The binder covers a largely helical surface of aminopyrimidine aminohydrolase from Chloroflexota, where aromatic side chains lie among acidic ones, with a short loop alongside. It is a nanobody (VHH), and it meets this surface with its three binding loops, CDR1 to CDR3, and part of its framework. All structures and binding outcomes described here are computed, not measured.

Target sequence: MSTKEFSDQLKAEAQVIWEAIFSHPFLEAIQHGTLPKSQFSNYLCQDYHYLEGFARSAALLLARAEDPISLRLLSKRILTPVERSFHSHLFELLNLDLEVVEQVQSKPTNLAYVNHMLVTASLGEGIGEGAAALLPCPWTYHELGKRLPKNSRNPNLPEAFREWIDFYDQGFLTESVRAWRELVDTAAITAGPLQLARMRKAFLTSCYYEFLFWEMAWQEEEWPTLNQ

Starting nanobody: QVQLQESGGGLVQAGGSLRLSCAASGIIDEDAAIAWYRQTPGKQRERIAIIIFRVNKFYVDSVKGRFTISRDDAKNTMYLQMNSLIPEDTAVYYCNLRYEYFRYREDFWGRGTQVTVSS

Residues are numbered sequentially along each chain, not by an antibody scheme. Every substitution is in the binder, and each variant is built from and compared with the best design so far.

Y101V, in CDR3, leaves predicted affinity about the same. The starting tyrosine rests against target L79, while the valine cannot be placed reliably. The tyrosine ring appears to add little here, and the starting design is kept.

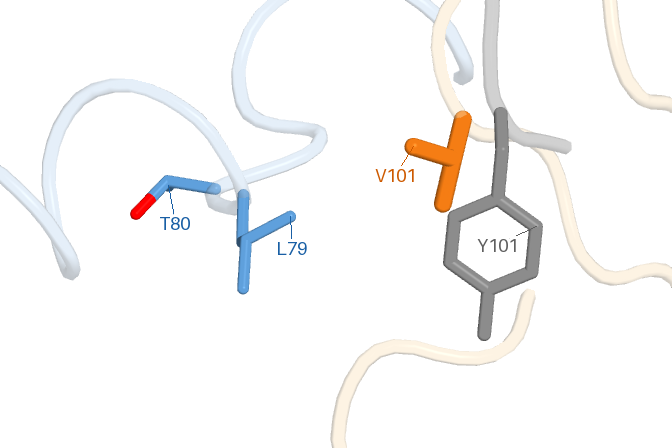
Y101V beside target L79 and T80, with the old side chain in gray, the new one in orange and target residues in blue. Each close-up shows one of several predicted models, with close polar atoms joined by dashes; the text follows the consensus of the predictions, so the two can differ.

F58L+R98F+R105Q gives lower predicted affinity. Binder F58, in CDR2, sits among target F86, H89, E163 and F167, and the CDR3 arginines R98 and R105 both form salt bridges with target E92. The variant has no dependable model, but leucine lacks the ring and neither CDR3 replacement is charged. Any of these changes could be responsible.

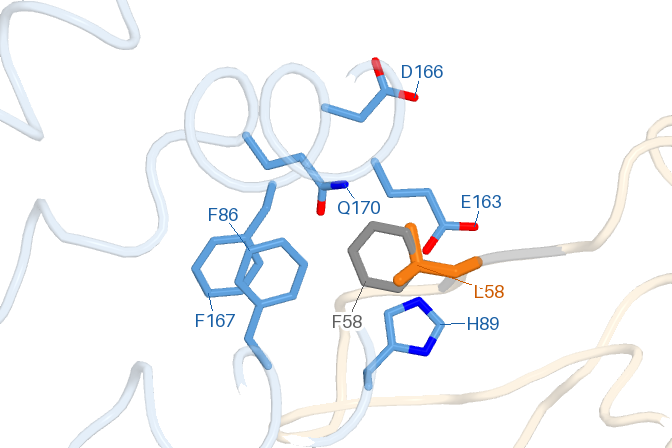
F58L laid onto the earlier design's pose, near target F86, H89, E163 and F167.

Y101H is inferior by the score. Histidine replaces the tyrosine lying on target L79, and its own position is uncertain. Since valine is tolerated, the likelier difficulty is greater polarity next to a leucine, rather than smaller size.

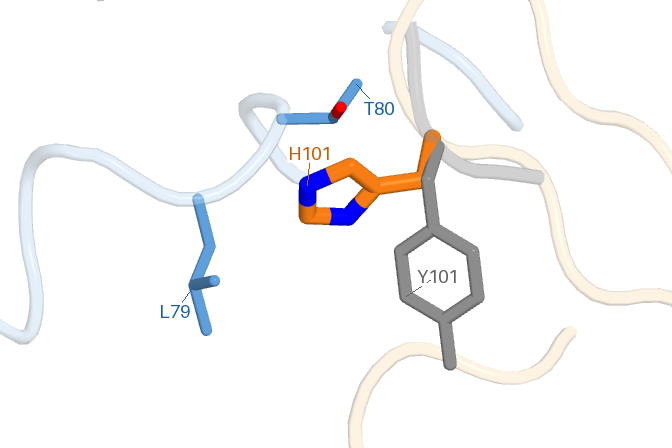
Y101H with target L79 and T80.

With I52E+R98F+F102Y, predicted affinity is lower. Binder I52 in CDR2 touches target S85, F86 and H89, and binder F102 in CDR3 touches target A55 and I78. The new contacts are unresolved. A charge beside aromatic rings, a hydroxyl in a nonpolar spot and the loss of the arginine paired with target E92 are all plausible costs.

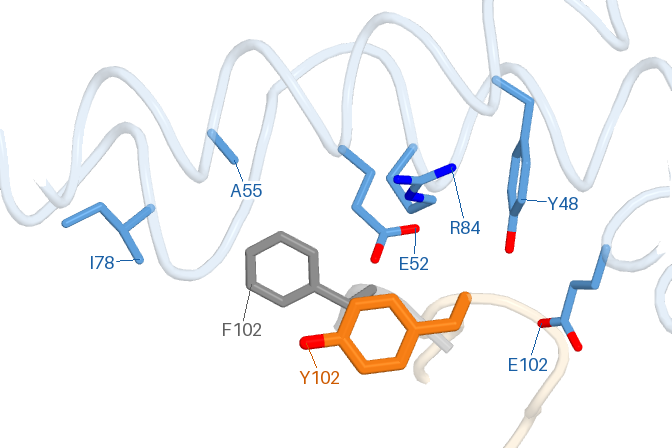
F102Y laid onto the earlier design's pose, near target Y48, E52, A55 and I78.

F58A lowers predicted affinity. No trustworthy pose emerges, but a methyl group could hardly fill the space the ring occupies among target F86, H89, E163 and F167. Because this substitution is made alone, it shows that the binder's phenylalanine matters to the prediction.

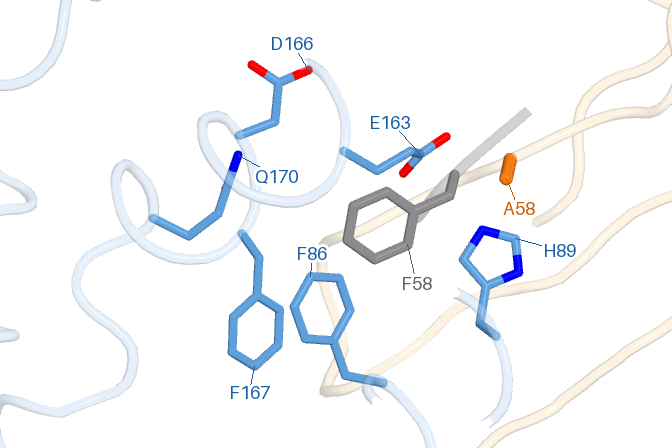
F58A with target F86, H89, E163 and F167.

N56W, in CDR2, is about level with the starting design. Asparagine touches target F167, whereas tryptophan also reaches F86, H89, E163 and Q170. Meanwhile binder I52 loses contact with target H89, which may offset the gain. A wider footprint need not make a better design, and the substitution is not kept.

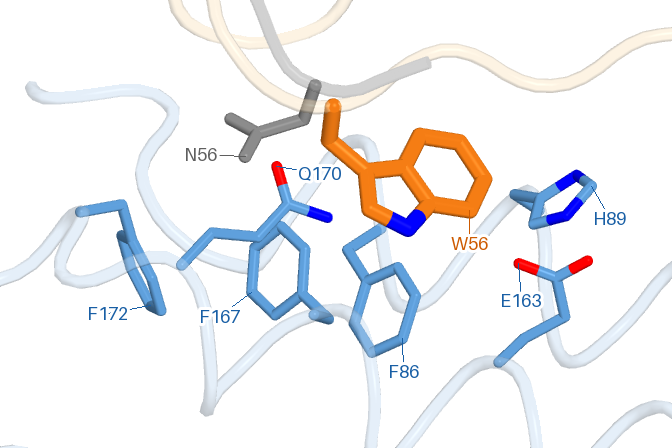
N56W with target F86, H89, E163, F167 and Q170.

The variant N56D+R98S+Y101F is inferior by the score. The original residues meet target F167, E92 and L79 respectively, and their replacements cannot be located with confidence. Removing a positive charge and adding a negative one probably suits this acidic surface poorly, though the three effects cannot be separated.

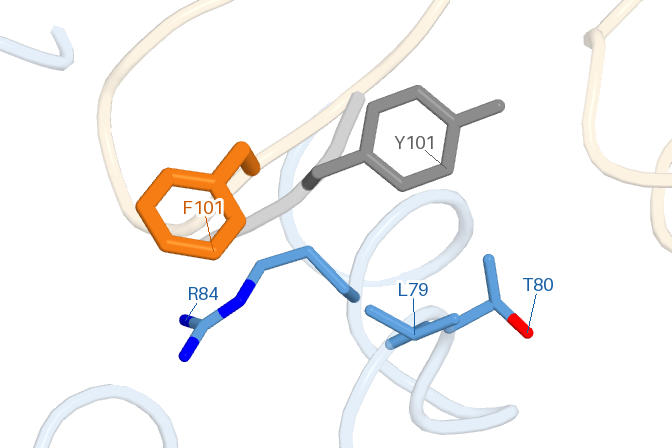
Y101F laid onto the earlier design's pose, near target L79, T80 and R84.

E30Q, in CDR1, makes no appreciable difference to predicted affinity. The glutamate only grazes target K76, and the glutamine's placement is unclear. The charge seems dispensable, but the change offers no gain and is left behind.

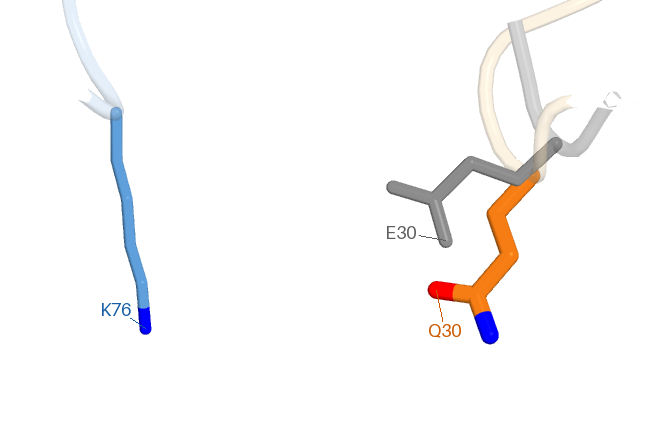
E30Q with target K76.

For R98G, predicted affinity is lower. Although the variant's pose is uncertain, glycine cannot replace the arginine's salt bridge to target E92, and it may also loosen CDR3. Losing this arginine is costly by itself, which could explain part of the decline in the earlier variants that replace it.

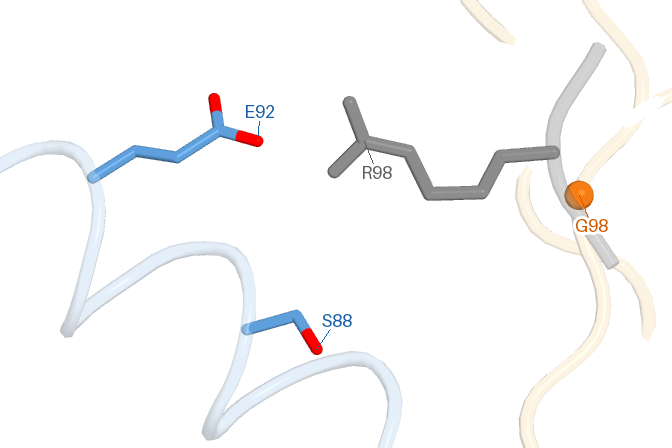
R98G with target S88 and E92.

A33S+I50L+N56I gives higher predicted affinity and becomes the best design so far. In CDR1, an alanine with no steady contact becomes a serine that hydrogen bonds to target S85. In CDR2, L50 settles against target H89, which the isoleucine only brushed, while binder I52 loses its contact with that histidine. Binder I56 keeps the contact with target F167 and adds Q170. A small hydroxyl facing a polar partner and aliphatic groups facing rings are both reasonable matches, but no one substitution can take the credit.

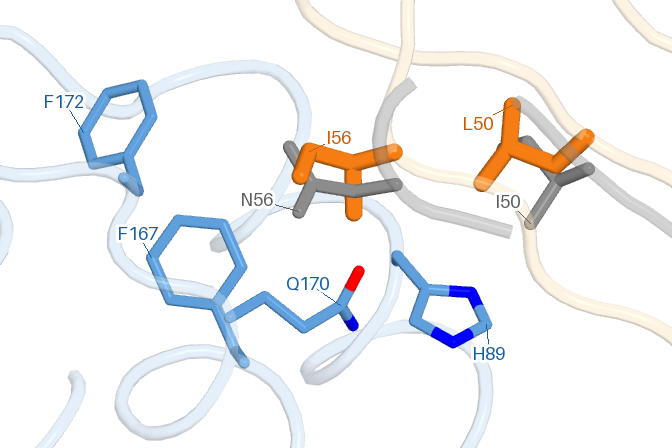
N56I and I50L with target H89, F167, Q170 and F172.

L50A+F58N+R105K is far inferior by the score. In the parent, binder L50 lies against target H89, binder F58 against F86, H89 and E163, and binder R105 pairs with target E92 while touching L98. The variant yields no reliable structure. Lysine preserves the charge, so suspicion falls mainly on the nonpolar bulk removed from CDR2, in keeping with F58A.

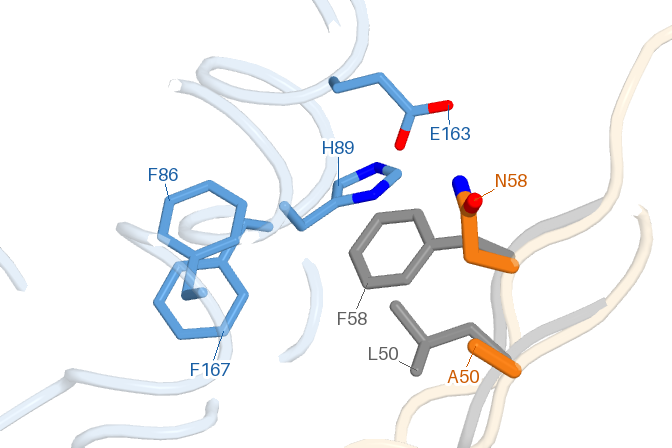
F58N and L50A laid onto the earlier design's pose, near target F86, H89, E163 and F167.

With D31N+E100D, predicted affinity is much higher, and both substitutions are carried forward. Binder D31 in CDR1 has no steady contact in the parent, whereas asparagine hydrogen bonds to target E83. An amide can donate to a carboxylate that aspartate would repel. In CDR3, the shorter D100 retains the glutamate's hydrogen bond to target S88 and its contact with R84, and also meets S85.

The effects spread further. Binder S33 gains a hydrogen bond to target H89, binder F53 reaches target S85, and framework R47 trades its salt bridge with target E92 for one with E163. Binder F58 and R105 draw away from target H89 and L98 respectively. The gain may come from either substitution or from this wider adjustment.

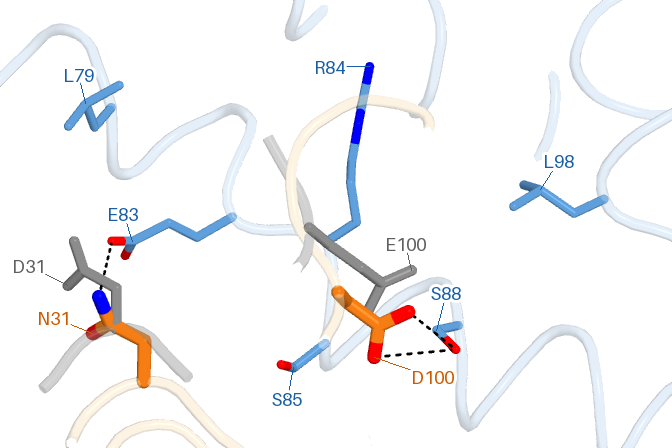
E100D and D31N with target E83, R84, S85 and S88.

L50E+K57R+F58Y sharply lowers predicted affinity. Beforehand, binder L50 covers target H89, the backbone of binder K57 hydrogen bonds to target Q170, and binder F58 lies along target E163, D166 and F167. The new arrangement is undetermined. Arginine could keep a backbone bond, so the likelier costs are a carboxylate at a packed position and an extra hydroxyl on the ring.

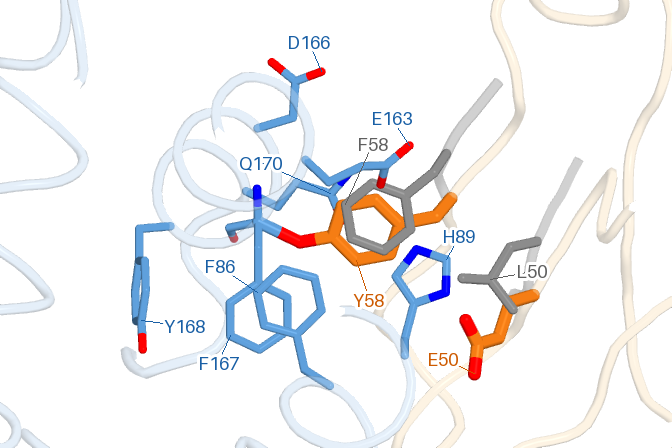
F58Y and L50E with target F86, H89, E163, D166 and F167.

V55L+R105G is far inferior to the best design so far by the score. Binder V55 in CDR2 only skims target Q170, and binder R105 now makes just glancing contact with target S88 and L98. These contacts do not explain so large a fall, and the variant has no credible pose. Lost positive charge or a more flexible CDR3 might contribute.

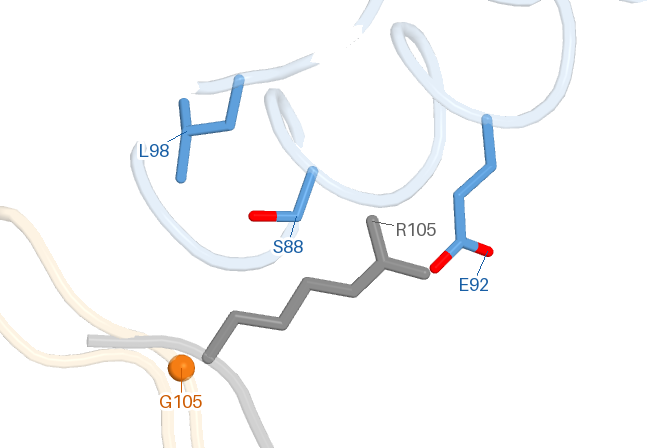
R105G with target S88, E92 and L98.

After Y101L, predicted affinity is essentially unchanged. In this design the tyrosine hardly reaches target V82. Leucine fits against target V82 and E83, and binder D100 gains a hydrogen bond between its backbone and that of target R84. The added contacts bring no clear benefit, so tyrosine stays.

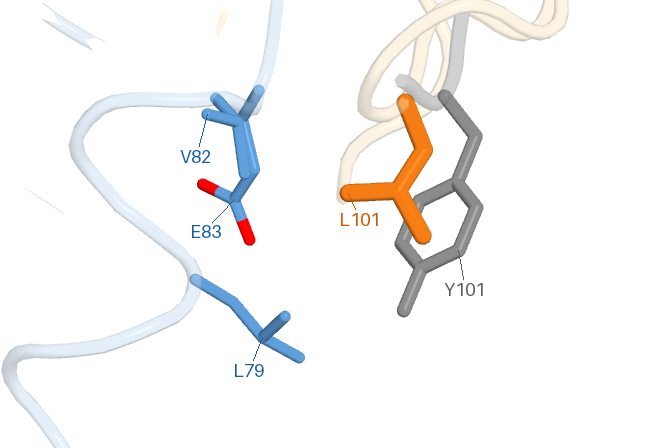
Y101L with target L79, V82 and E83.

Y101F is superior by the score and is adopted. Where tyrosine only brushes target V82, phenylalanine lies against L79, V82 and E83. A large ring without a polar group seems to suit this patch, since valine and leucine merely match tyrosine and histidine falls below it, although those comparisons span different parents. The same substitution appears in the inferior N56D+R98S+Y101F, where its companions or the different parent may have hidden its value.

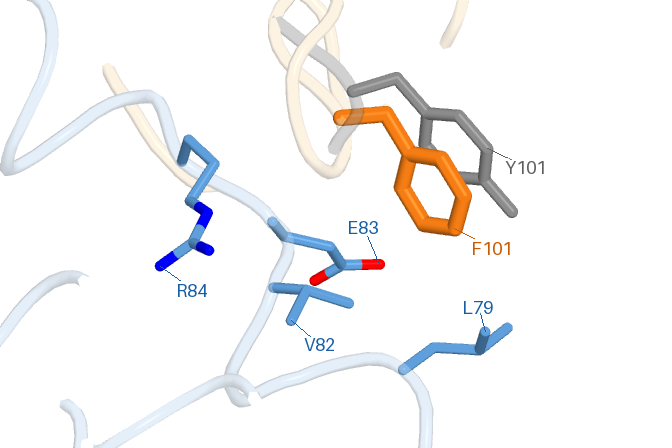
Y101F with target L79, V82, E83 and R84.

I52S+I56W+F58Y gives much lower predicted affinity. Binder I52 gives up packing against target S85, F86 and F167 for a serine hydrogen bond to S85. Binder I56 lies on target F167, Q170 and F172, but the tryptophan turns toward S85, F86 and H89, retaining F167. Binder Y58 touches target H89 and E163, losing the phenylalanine's contacts with D166 and F167.

The whole nanobody shifts. Its R47 gains bonds to target H89 and E92, but its N31 exchanges the hydrogen bond to target E83 for contact with P81, and its S33 leaves target H89. Reshaping the CDR2 cluster thus appears to disturb CDR1 as well, and the variant is discarded.

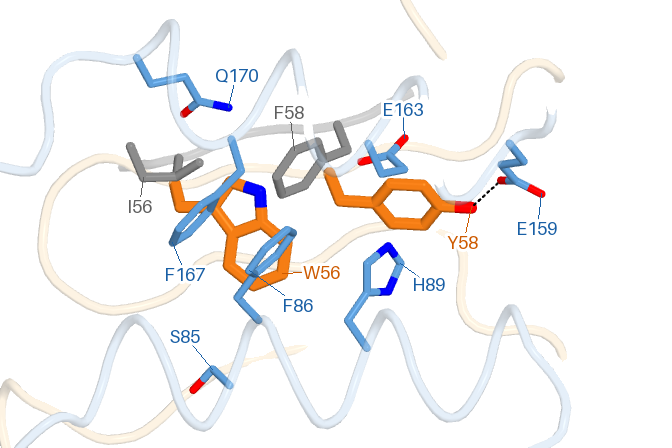
I56W and F58Y with target S85, F86, H89, E163, F167 and Q170.

The best design overall is D31N+A33S+I50L+N56I+E100D+Y101F. Its predicted affinity is much higher than that of the start, and its interface is modelled with confidence.

Final nanobody: QVQLQESGGGLVQAGGSLRLSCAASGIIDENASIAWYRQTPGKQRERIALIIFRVIKFYVDSVKGRFTISRDDAKNTMYLQMNSLIPEDTAVYYCNLRYDFFRYREDFWGRGTQVTVSS

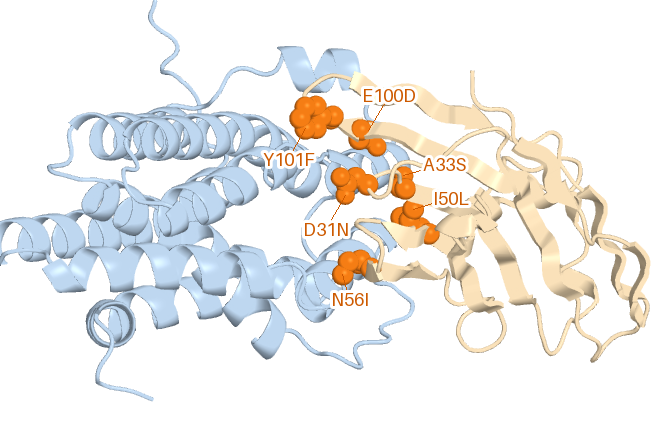
The final complex, with the target in pale blue, the binder in pale orange and side chains that differ from the start as orange spheres.

Against this target, the predictions favor a nonpolar CDR2 face, with binder L50, I52, F53, I56 and F58 covering target F86, H89, F167 and F172. Phenylalanine at binder position 101 extends the packing to target L79 and V82. Short polar side chains supply hydrogen bonds, from binder N31, S33 and D100 to target E83, H89 and S88 respectively. Charges are paired as well: binder R98, R47 and R103 meet target E92, E163 and E52, and binder D61 meets target R153 and R162.

Single substitutions support binder F58, R98 and F101, while the other preferences rest on combined changes or modelled contacts. The predictions argue against removing the ring at binder position 58, giving up the arginine at 98 or placing histidine at 101. With less certainty, they also disfavor acidic or small residues at 50 and 52, tyrosine at 58 and replacement of the arginine at 105.